The starting design is a helical minibinder of 67 residues, set against a MarR family protein from Sphingomonadaceae. All structures and binding effects described here are computed, and none has been measured.

Target sequence: MSVAGRLQKQCVQKGYLPGLIFCAYGRCMNKDLIMVQLVEAIFWFDEALQAQLSAKGWDTISRRQSMILANLADGETRPSRIAEKLGISRQALSQALAEMTARGMITLEDDPDDKRAKIIAFSRDMEPMRQDAVEILNGLVT

Starting design: MKSAKDVMRYMIEALRELAKENPEFKEEAEKIIKELESILKGKKENAVRVFYRLYVLIYALIRKLSN

Folding the sequences together gives this model.
Amino acid sequence: MSVAGRLQKQCVQKGYLPGLIFCAYGRCMNKDLIMVQLVEAIFWFDEALQAQLSAKGWDTISRRQSMILANLADGETRPSRIAEKLGISRQALSQALAEMTARGMITLEDDPDDKRAKIIAFSRDMEPMRQDAVEILNGLVT
Amino acid sequence: MKSAKDVMRYMIEALRELAKENPEFKEEAEKIIKELESILKGKKENAVRVFYRLYVLIYALIRKLSN
């Protein structure tokens, strides 16, 4: 379950309207709704990025895969740390990494600092997509 | 809400409300606001790095709020 899915589930249980960006209730409910609003805003950027990548001919990737790639782009290469940051189990992350490897998006390499651990690297085949992503995100904000 | 700048302004407003209502998150929220304002002013050329930093900081804030 994604972080956004957990937050929406909590909002529904408390009577908040799912998918609503604007707060309609008091201070306590505002905190939960503000978190949903922030997640929806981040997803807006991801969706805009993926729409433009698709227009350039790149295959669509899942939101989870996009978040994993964003962590890689920020320099986080350790699976256990990425799972922690995304709020998913290590088993769910391992499954996502296997799918991404099979699609040629990433490779798993030995951690030079801990030979019992693996680190994630971008596949060389991703380099043109990564450059397109940089151009798209820079263009979105100018 | 159709533009990236509109979405960023919206996020700043939401973060300001969070900081006002929840002083324990004020420092982290203001850090994120500064990053967003820097992008809106066009002072940073690597929006990818700033966008990912924003994503990581907001997730960290959300995890604190959920605990």

The binder meets the target mainly through its first and third helices. On the first, V7, M8, M11, A14 and L15 cover a hydrophobic stretch of target helix that includes L38, A41, W44 and F45. On the third, F51, Y55 and I58 gather around the target's I42, V48 reaches the target's V134 and L137, and Y52 and Y59 lie against the target helix bearing M67 and A70. Every edit below is made in the binder, on the best design so far, and is judged against that design.

What does Y10K, in the first helix, do?

Result: Predicted binding is about the same, and the edit is not kept. Neither tyrosine nor lysine holds a lasting contact with the target here, which probably explains why such different side chains are interchangeable. Binder L18 loses touch with the target's I34 at no evident cost.

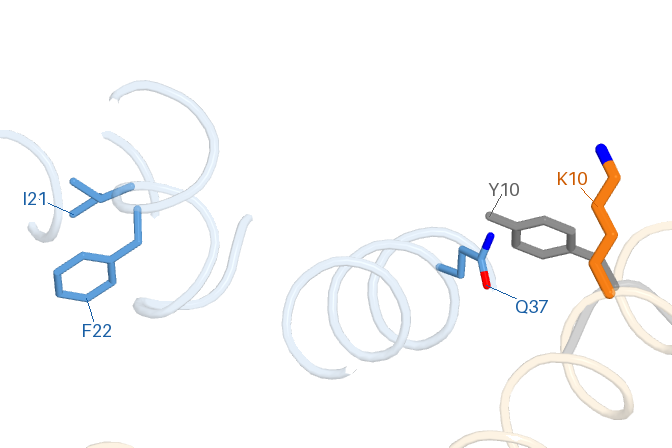
Y10K near the target's I21, F22 and Q37, with the old side chain in gray, the new one in orange and target residues in blue. The close-ups each come from a single predicted structure, whose polar contacts are dashed; some don't hold up in repeat predictions, and the text doesn't count them.

How does M11Q, one position along, fare?

Result: The design is predicted to bind worse and is set aside. Methionine lies against the target's L38, A41 and F45. Glutamine is similar in length, but its polar amide is probably a poor match for that greasy surface. The modelled placement of this design is uncertain, so its contacts cannot be described.

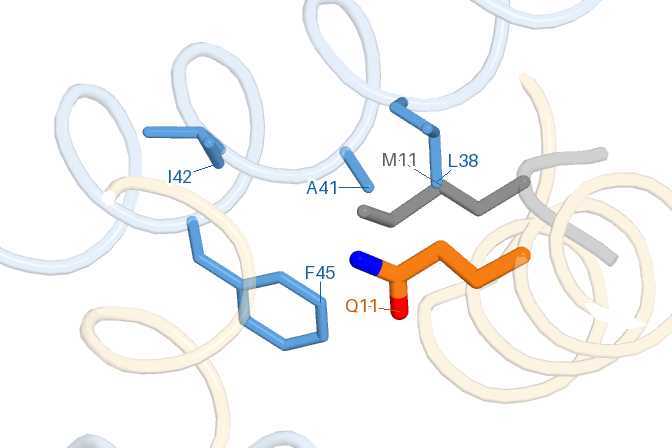
M11Q with the target's L38, A41, I42 and F45.

What follows from Y55H+R63H, both in the third helix?

Result: The calculation shows no real preference, so neither edit is kept. H55 retains the tyrosine's contacts with the target's I42 and M67, while H63 gives up the arginine's hydrogen bond to the backbone of the target's E84. That bond seems dispensable, unless the two edits offset each other.

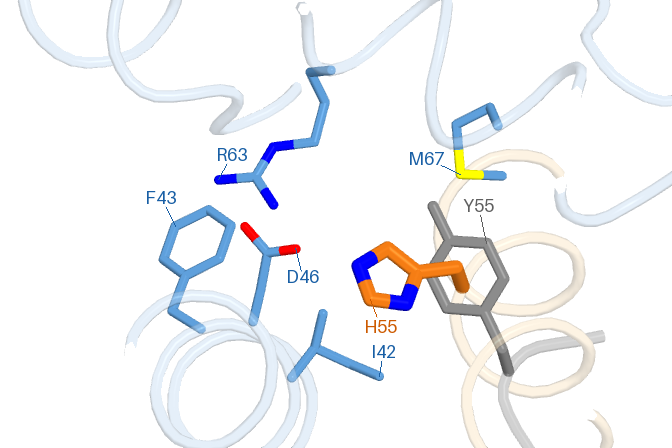
Y55H with the target's I42, F43, D46, R63 and M67.

What is the effect of S66E, near the binder's C-terminus?

Result: Predicted binding hardly moves, and the starting design stays in place. Serine makes no regular contact, and glutamate only grazes the target's M35, so the new charge appears to find no partner. A hydrogen bond from the backbone of binder A47 to the target's N138 also disappears.

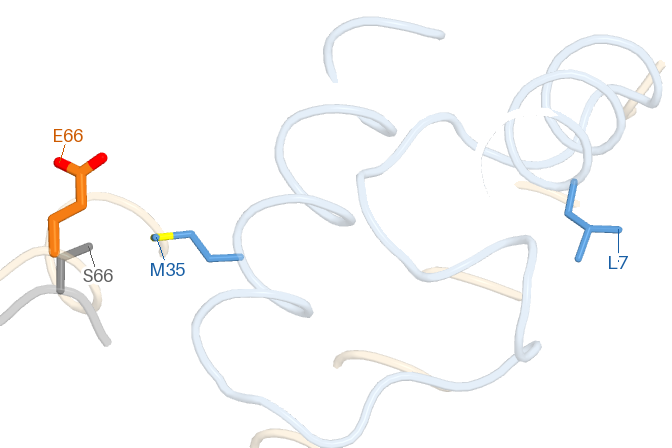
S66E with the target's L7 and M35.

How does V48L, early in the third helix, compare?

Result: This edit is predicted to boost binding greatly and is carried forward. Valine touches the target's V134 and L137, whereas leucine reaches R130, A133 and L137. The extra carbon probably fills this largely nonpolar site more fully, and leucine also suits a helix better than valine does.

The wider interface shifts too. Binder K5, L18 and Y52 gain contacts with the target's V141, M35 and L69, respectively, while binder A47 lets go of the target's N138 and V141, and binder L65 of the target's M35.

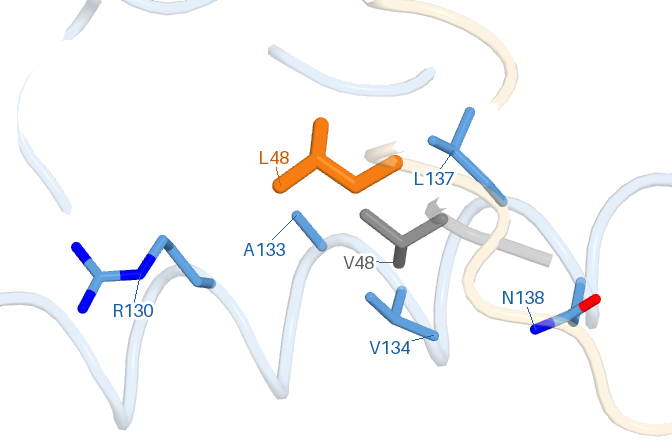
V48L with the target's R130, A133, V134, L137 and N138.

What happens with Y55K, in the middle of the third helix?

Result: The design is predicted to bind better and becomes the best design so far. In the preceding design, tyrosine contacts the target's I42 and M67 and forms a hydrogen bond with D46. Lysine keeps both nonpolar contacts, forms a salt bridge with D46 and adds a hydrogen bond to the target's S66. It likely suits the site because it offers a hydrocarbon stem to the nonpolar residues and a positive tip to the polar ones.

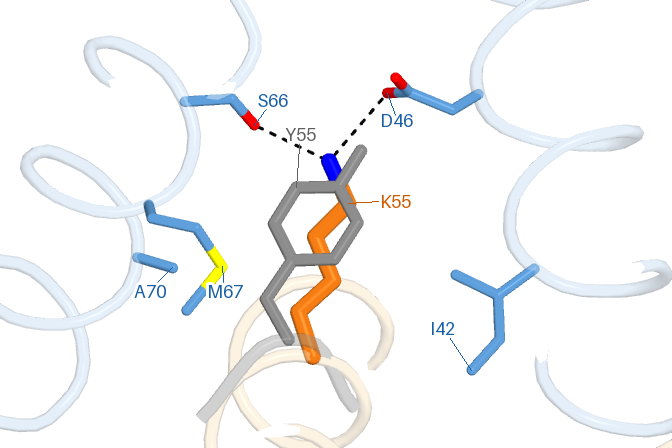
Y55K with the target's I42, D46, S66, M67 and A70.

What does L48Q+K55E, also in the third helix, do?

Result: The pair is strongly disfavored by the calculation and is dropped. Of the leucine's target neighbors, R130, A133, V134 and L137, glutamine keeps only L137. E55 still touches the target's I42 and M67, but trades the links to D46 and S66 for a salt bridge with the target's R63. Lost nonpolar contact and a negative charge near D46 are both plausible causes, and this design cannot separate them.

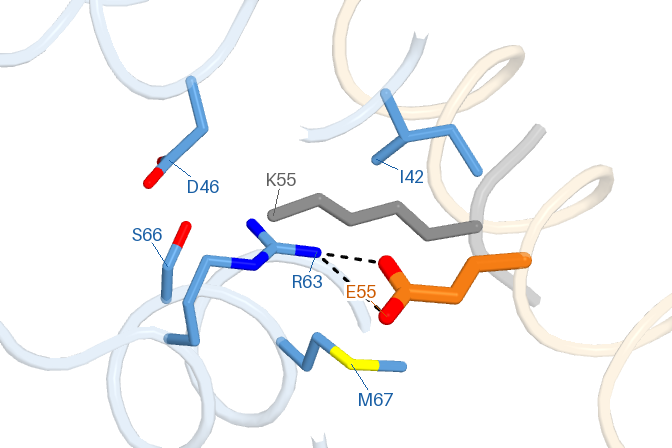
K55E with the target's I42, D46, R63, S66 and M67.

How does the third helix respond to Y52M+V56Y?

Result: Together these edits are predicted to impair binding severely, and neither is kept. M52 holds the target's L69 and A70 but loses the tyrosine's contact with A73. Valine at 56 sits against the target's A70, N71 and D74, while the much larger tyrosine touches M67 instead. The original arrangement of one large and one small side chain probably fits this target helix more closely, though either edit could be responsible.

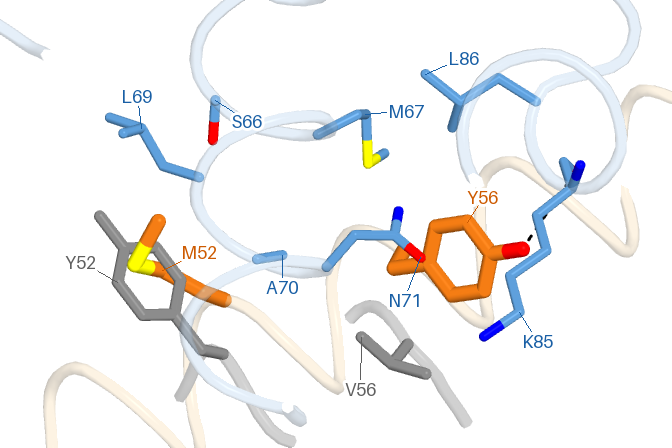
Y52M+V56Y with the target's S66, M67, L69, A70, N71, K85 and L86.

What comes of M11F+E21L, which alters two sites in the first helix?

Result: The design is predicted to bind far worse and is discarded. F11 keeps the methionine's contacts with the target's L38, A41 and F45 and adds I42. L21 reaches the target's K31, where glutamate had no stable partner. Elsewhere, binder L15 loses the target's L38 and binder L54 loses the target's I42. The rigid ring may crowd its neighbors away from the target, but its effect is not isolated from that of E21L.

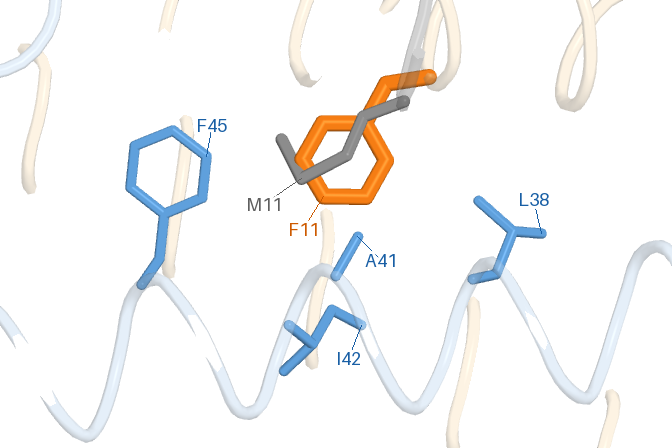
M11F with the target's L38, A41, I42 and F45.

How does L61V+R63K, late in the third helix, perform?

Result: The calculation favors this pair, and both edits are carried forward. V61 keeps the leucine's contact with the target's M35, which binder I58 now touches as well. R63 by this stage only skims the target from E84 to G87, whereas K63 forms a hydrogen bond to the backbone of E84. Binder M11 and L18 lose the target's L38 and I34, respectively. The shorter side chains may let this end of the helix settle more snugly, though neither edit can be credited alone.

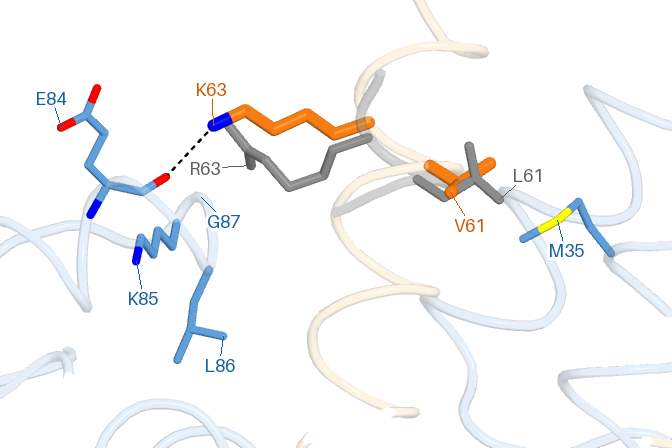
L61V+R63K with the target's M35, E84, K85, L86 and G87.

What about A4G+Y59A, with one edit in the first helix and one in the third?

Result: The pair is predicted to improve binding and joins the best design so far. Alanine at 4 rests against the target's W44, F45, L140 and V141, which glycine only brushes. Likewise, A59 retains just a trace of the tyrosine's contact with the target's M67. Both sites lose contact, so the contacts do not explain the gain, and it is unclear which edit supplies it.

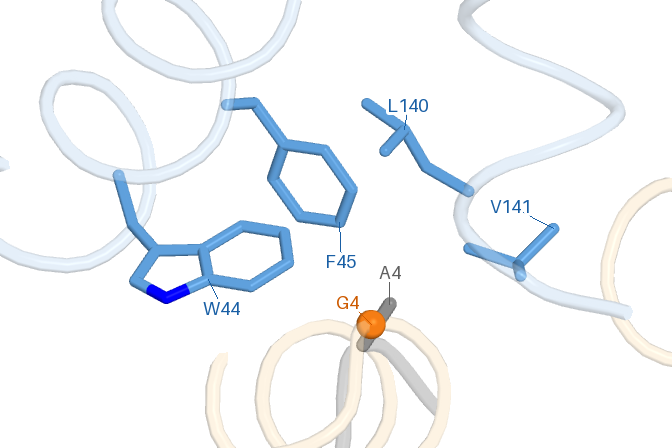
A4G with the target's W44, F45, L140 and V141.

What does K5R, near the start of the first helix, change?

Result: The two designs are predicted to bind about equally, so lysine stays. Both side chains lie along the target's V141 and T142, and arginine adds a hydrogen bond to the backbone of V141. A bond at this edge of the interface may be worth little because water can supply much the same interaction.

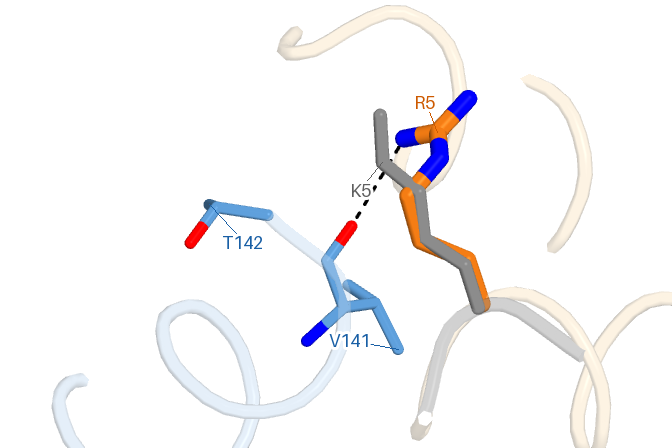
K5R with the target's V141 and T142.

How does M8L, a turn further along, compare?

Result: The edit leaves predicted binding essentially unchanged and is not adopted. Methionine touches the target's F45 and V141, and leucine touches only V141. The loss may matter little because other binder residues also cover the target's F45.

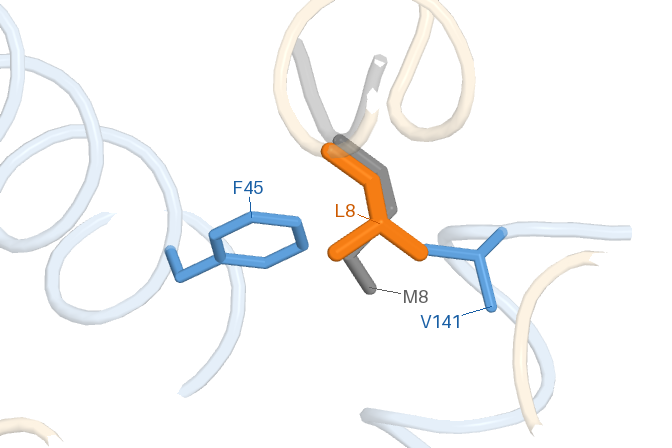
M8L with the target's F45 and V141.

What is the outcome of L15F+L48Y, in the first and third helices?

Result: These edits are predicted to diminish binding and are left behind. F15 contacts the target's L38, just as leucine does. Y48 keeps the target's A133 and L137 but exchanges R130 for V134. Some new contacts appear elsewhere, yet binder L18, Y52 and V61 lose the target's L38, L69 and M35, respectively. One or both rings may be too bulky to leave the helices seated as before.

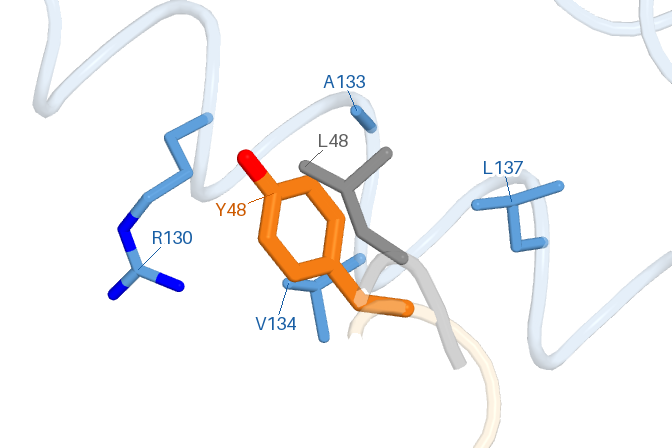
L48Y with the target's R130, A133, V134 and L137.

How does I39L+L48F, in the second and third helices, fare?

Result: Much worse binding is predicted, and the pair is not kept. Position 39 stays at the fringe, near the target's N138 and V141, with either side chain. F48 keeps the target's A133 and L137, gains L49 and V134, and loses R130. Nearby, binder Y52 leaves the target's L69 and A73 and forms a hydrogen bond with N71. A ring at 48 may displace Y52, as in the previous design, although I39L could also contribute by altering the binder's own packing.

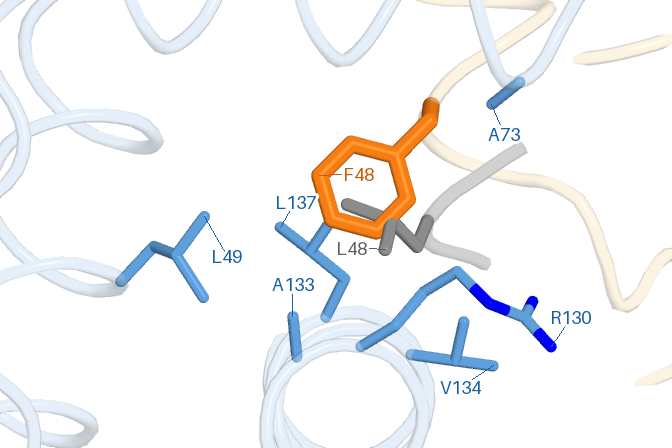
L48F with the target's L49, A73, R130, A133, V134 and L137.

What does L65M, at the end of the third helix, do?

Result: The calculation rates it about level with the best design so far, so leucine remains. Leucine makes only glancing contact with the target's M35, and methionine lies against it more fully. Binder V61 and I62 already cover that residue, which may leave little to gain.

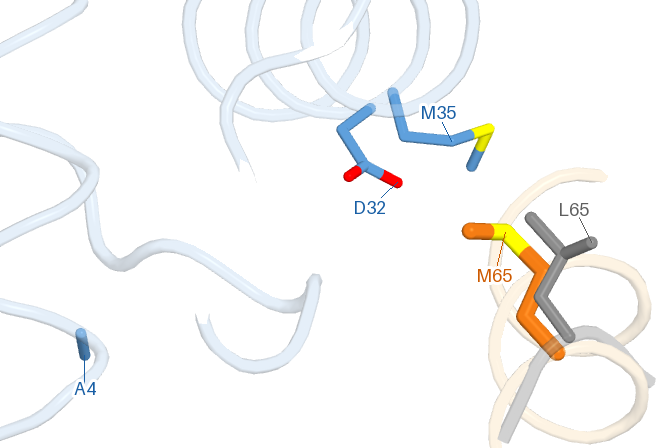
L65M with the target's A4, D32 and M35.

What happens when K2P+K5R is applied near the N-terminus?

Result: No appreciable change in binding is predicted, and neither edit is retained. Position 2, in the loop before the first helix, scarcely meets the target's W44 as either lysine or proline. R5 again adds a hydrogen bond to the backbone of the target's V141. Since K5R alone makes little difference, the proline appears to be roughly neutral too.

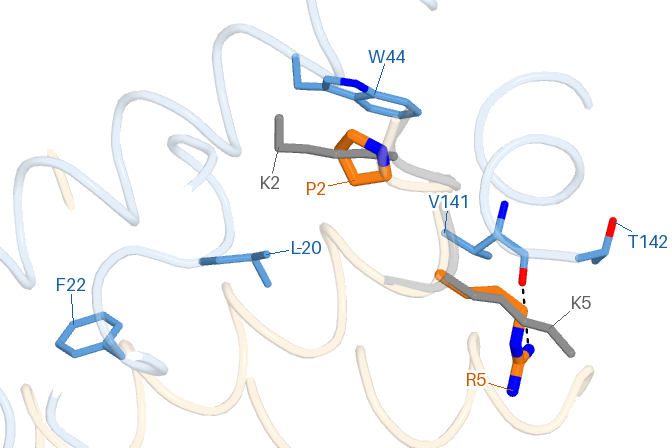
K2P+K5R with the target's L20, F22, W44, V141 and T142.

How does V56I, in the third helix, turn out?

Result: Predicted binding stays much as it was, and valine is retained. Isoleucine keeps the target's A70 and N71 but loses D74, and binder K63 loses its hydrogen bond to the backbone of the target's E84. The site seems to tolerate one extra carbon without profiting from it.

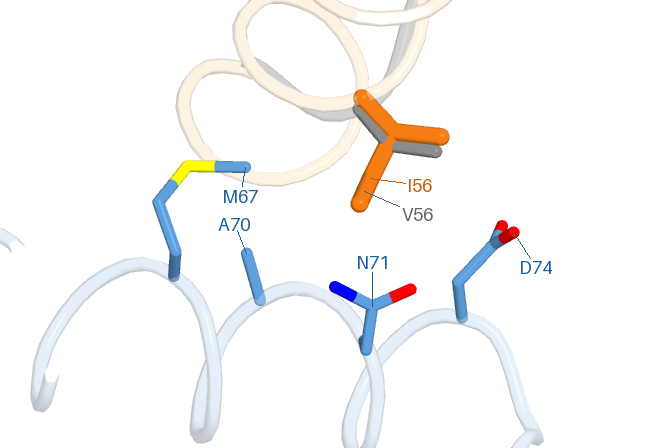
V56I with the target's M67, A70, N71 and D74.

The best design overall carries A4G+V48L+Y55K+Y59A+L61V+R63K. It is predicted to bind far better than the starting design, and its interface is modelled with confidence.

Final design: MKSGKDVMRYMIEALRELAKENPEFKEEAEKIIKELESILKGKKENALRVFYRLKVLIAAVIKKLSN

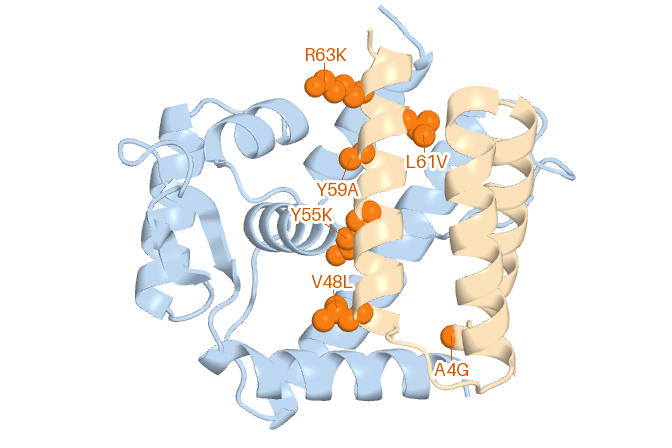
The final complex, with the target in pale blue, the binder in pale orange and side chains that differ from the start as orange spheres.

Against this target, the predictions favor a broad nonpolar face with one well-placed positive charge. Binder V7, M8, M11, L15, L18, F51, L54, I58, V61 and I62 cover the target's hydrophobic helix from M35 to F45. The clearest preferences are for leucine at binder position 48, against the target's A133 and L137, and lysine at 55, which crosses the target's I42 and M67 to reach D46 and S66. The calculations also support methionine at 11, and tyrosine at 52 beside valine or isoleucine at 56. Smaller side chains at 4 and 59, and at 61 and 63, are favored as pairs.

The predictions argue against glutamine at 11. They also disfavor designs with a ring at 11, 15, 48 or 56, glutamine at 48, or glutamate at 55, although each of these appears only alongside another edit. Extra contacts at the rim, as at positions 5 and 65, bring no clear predicted gain.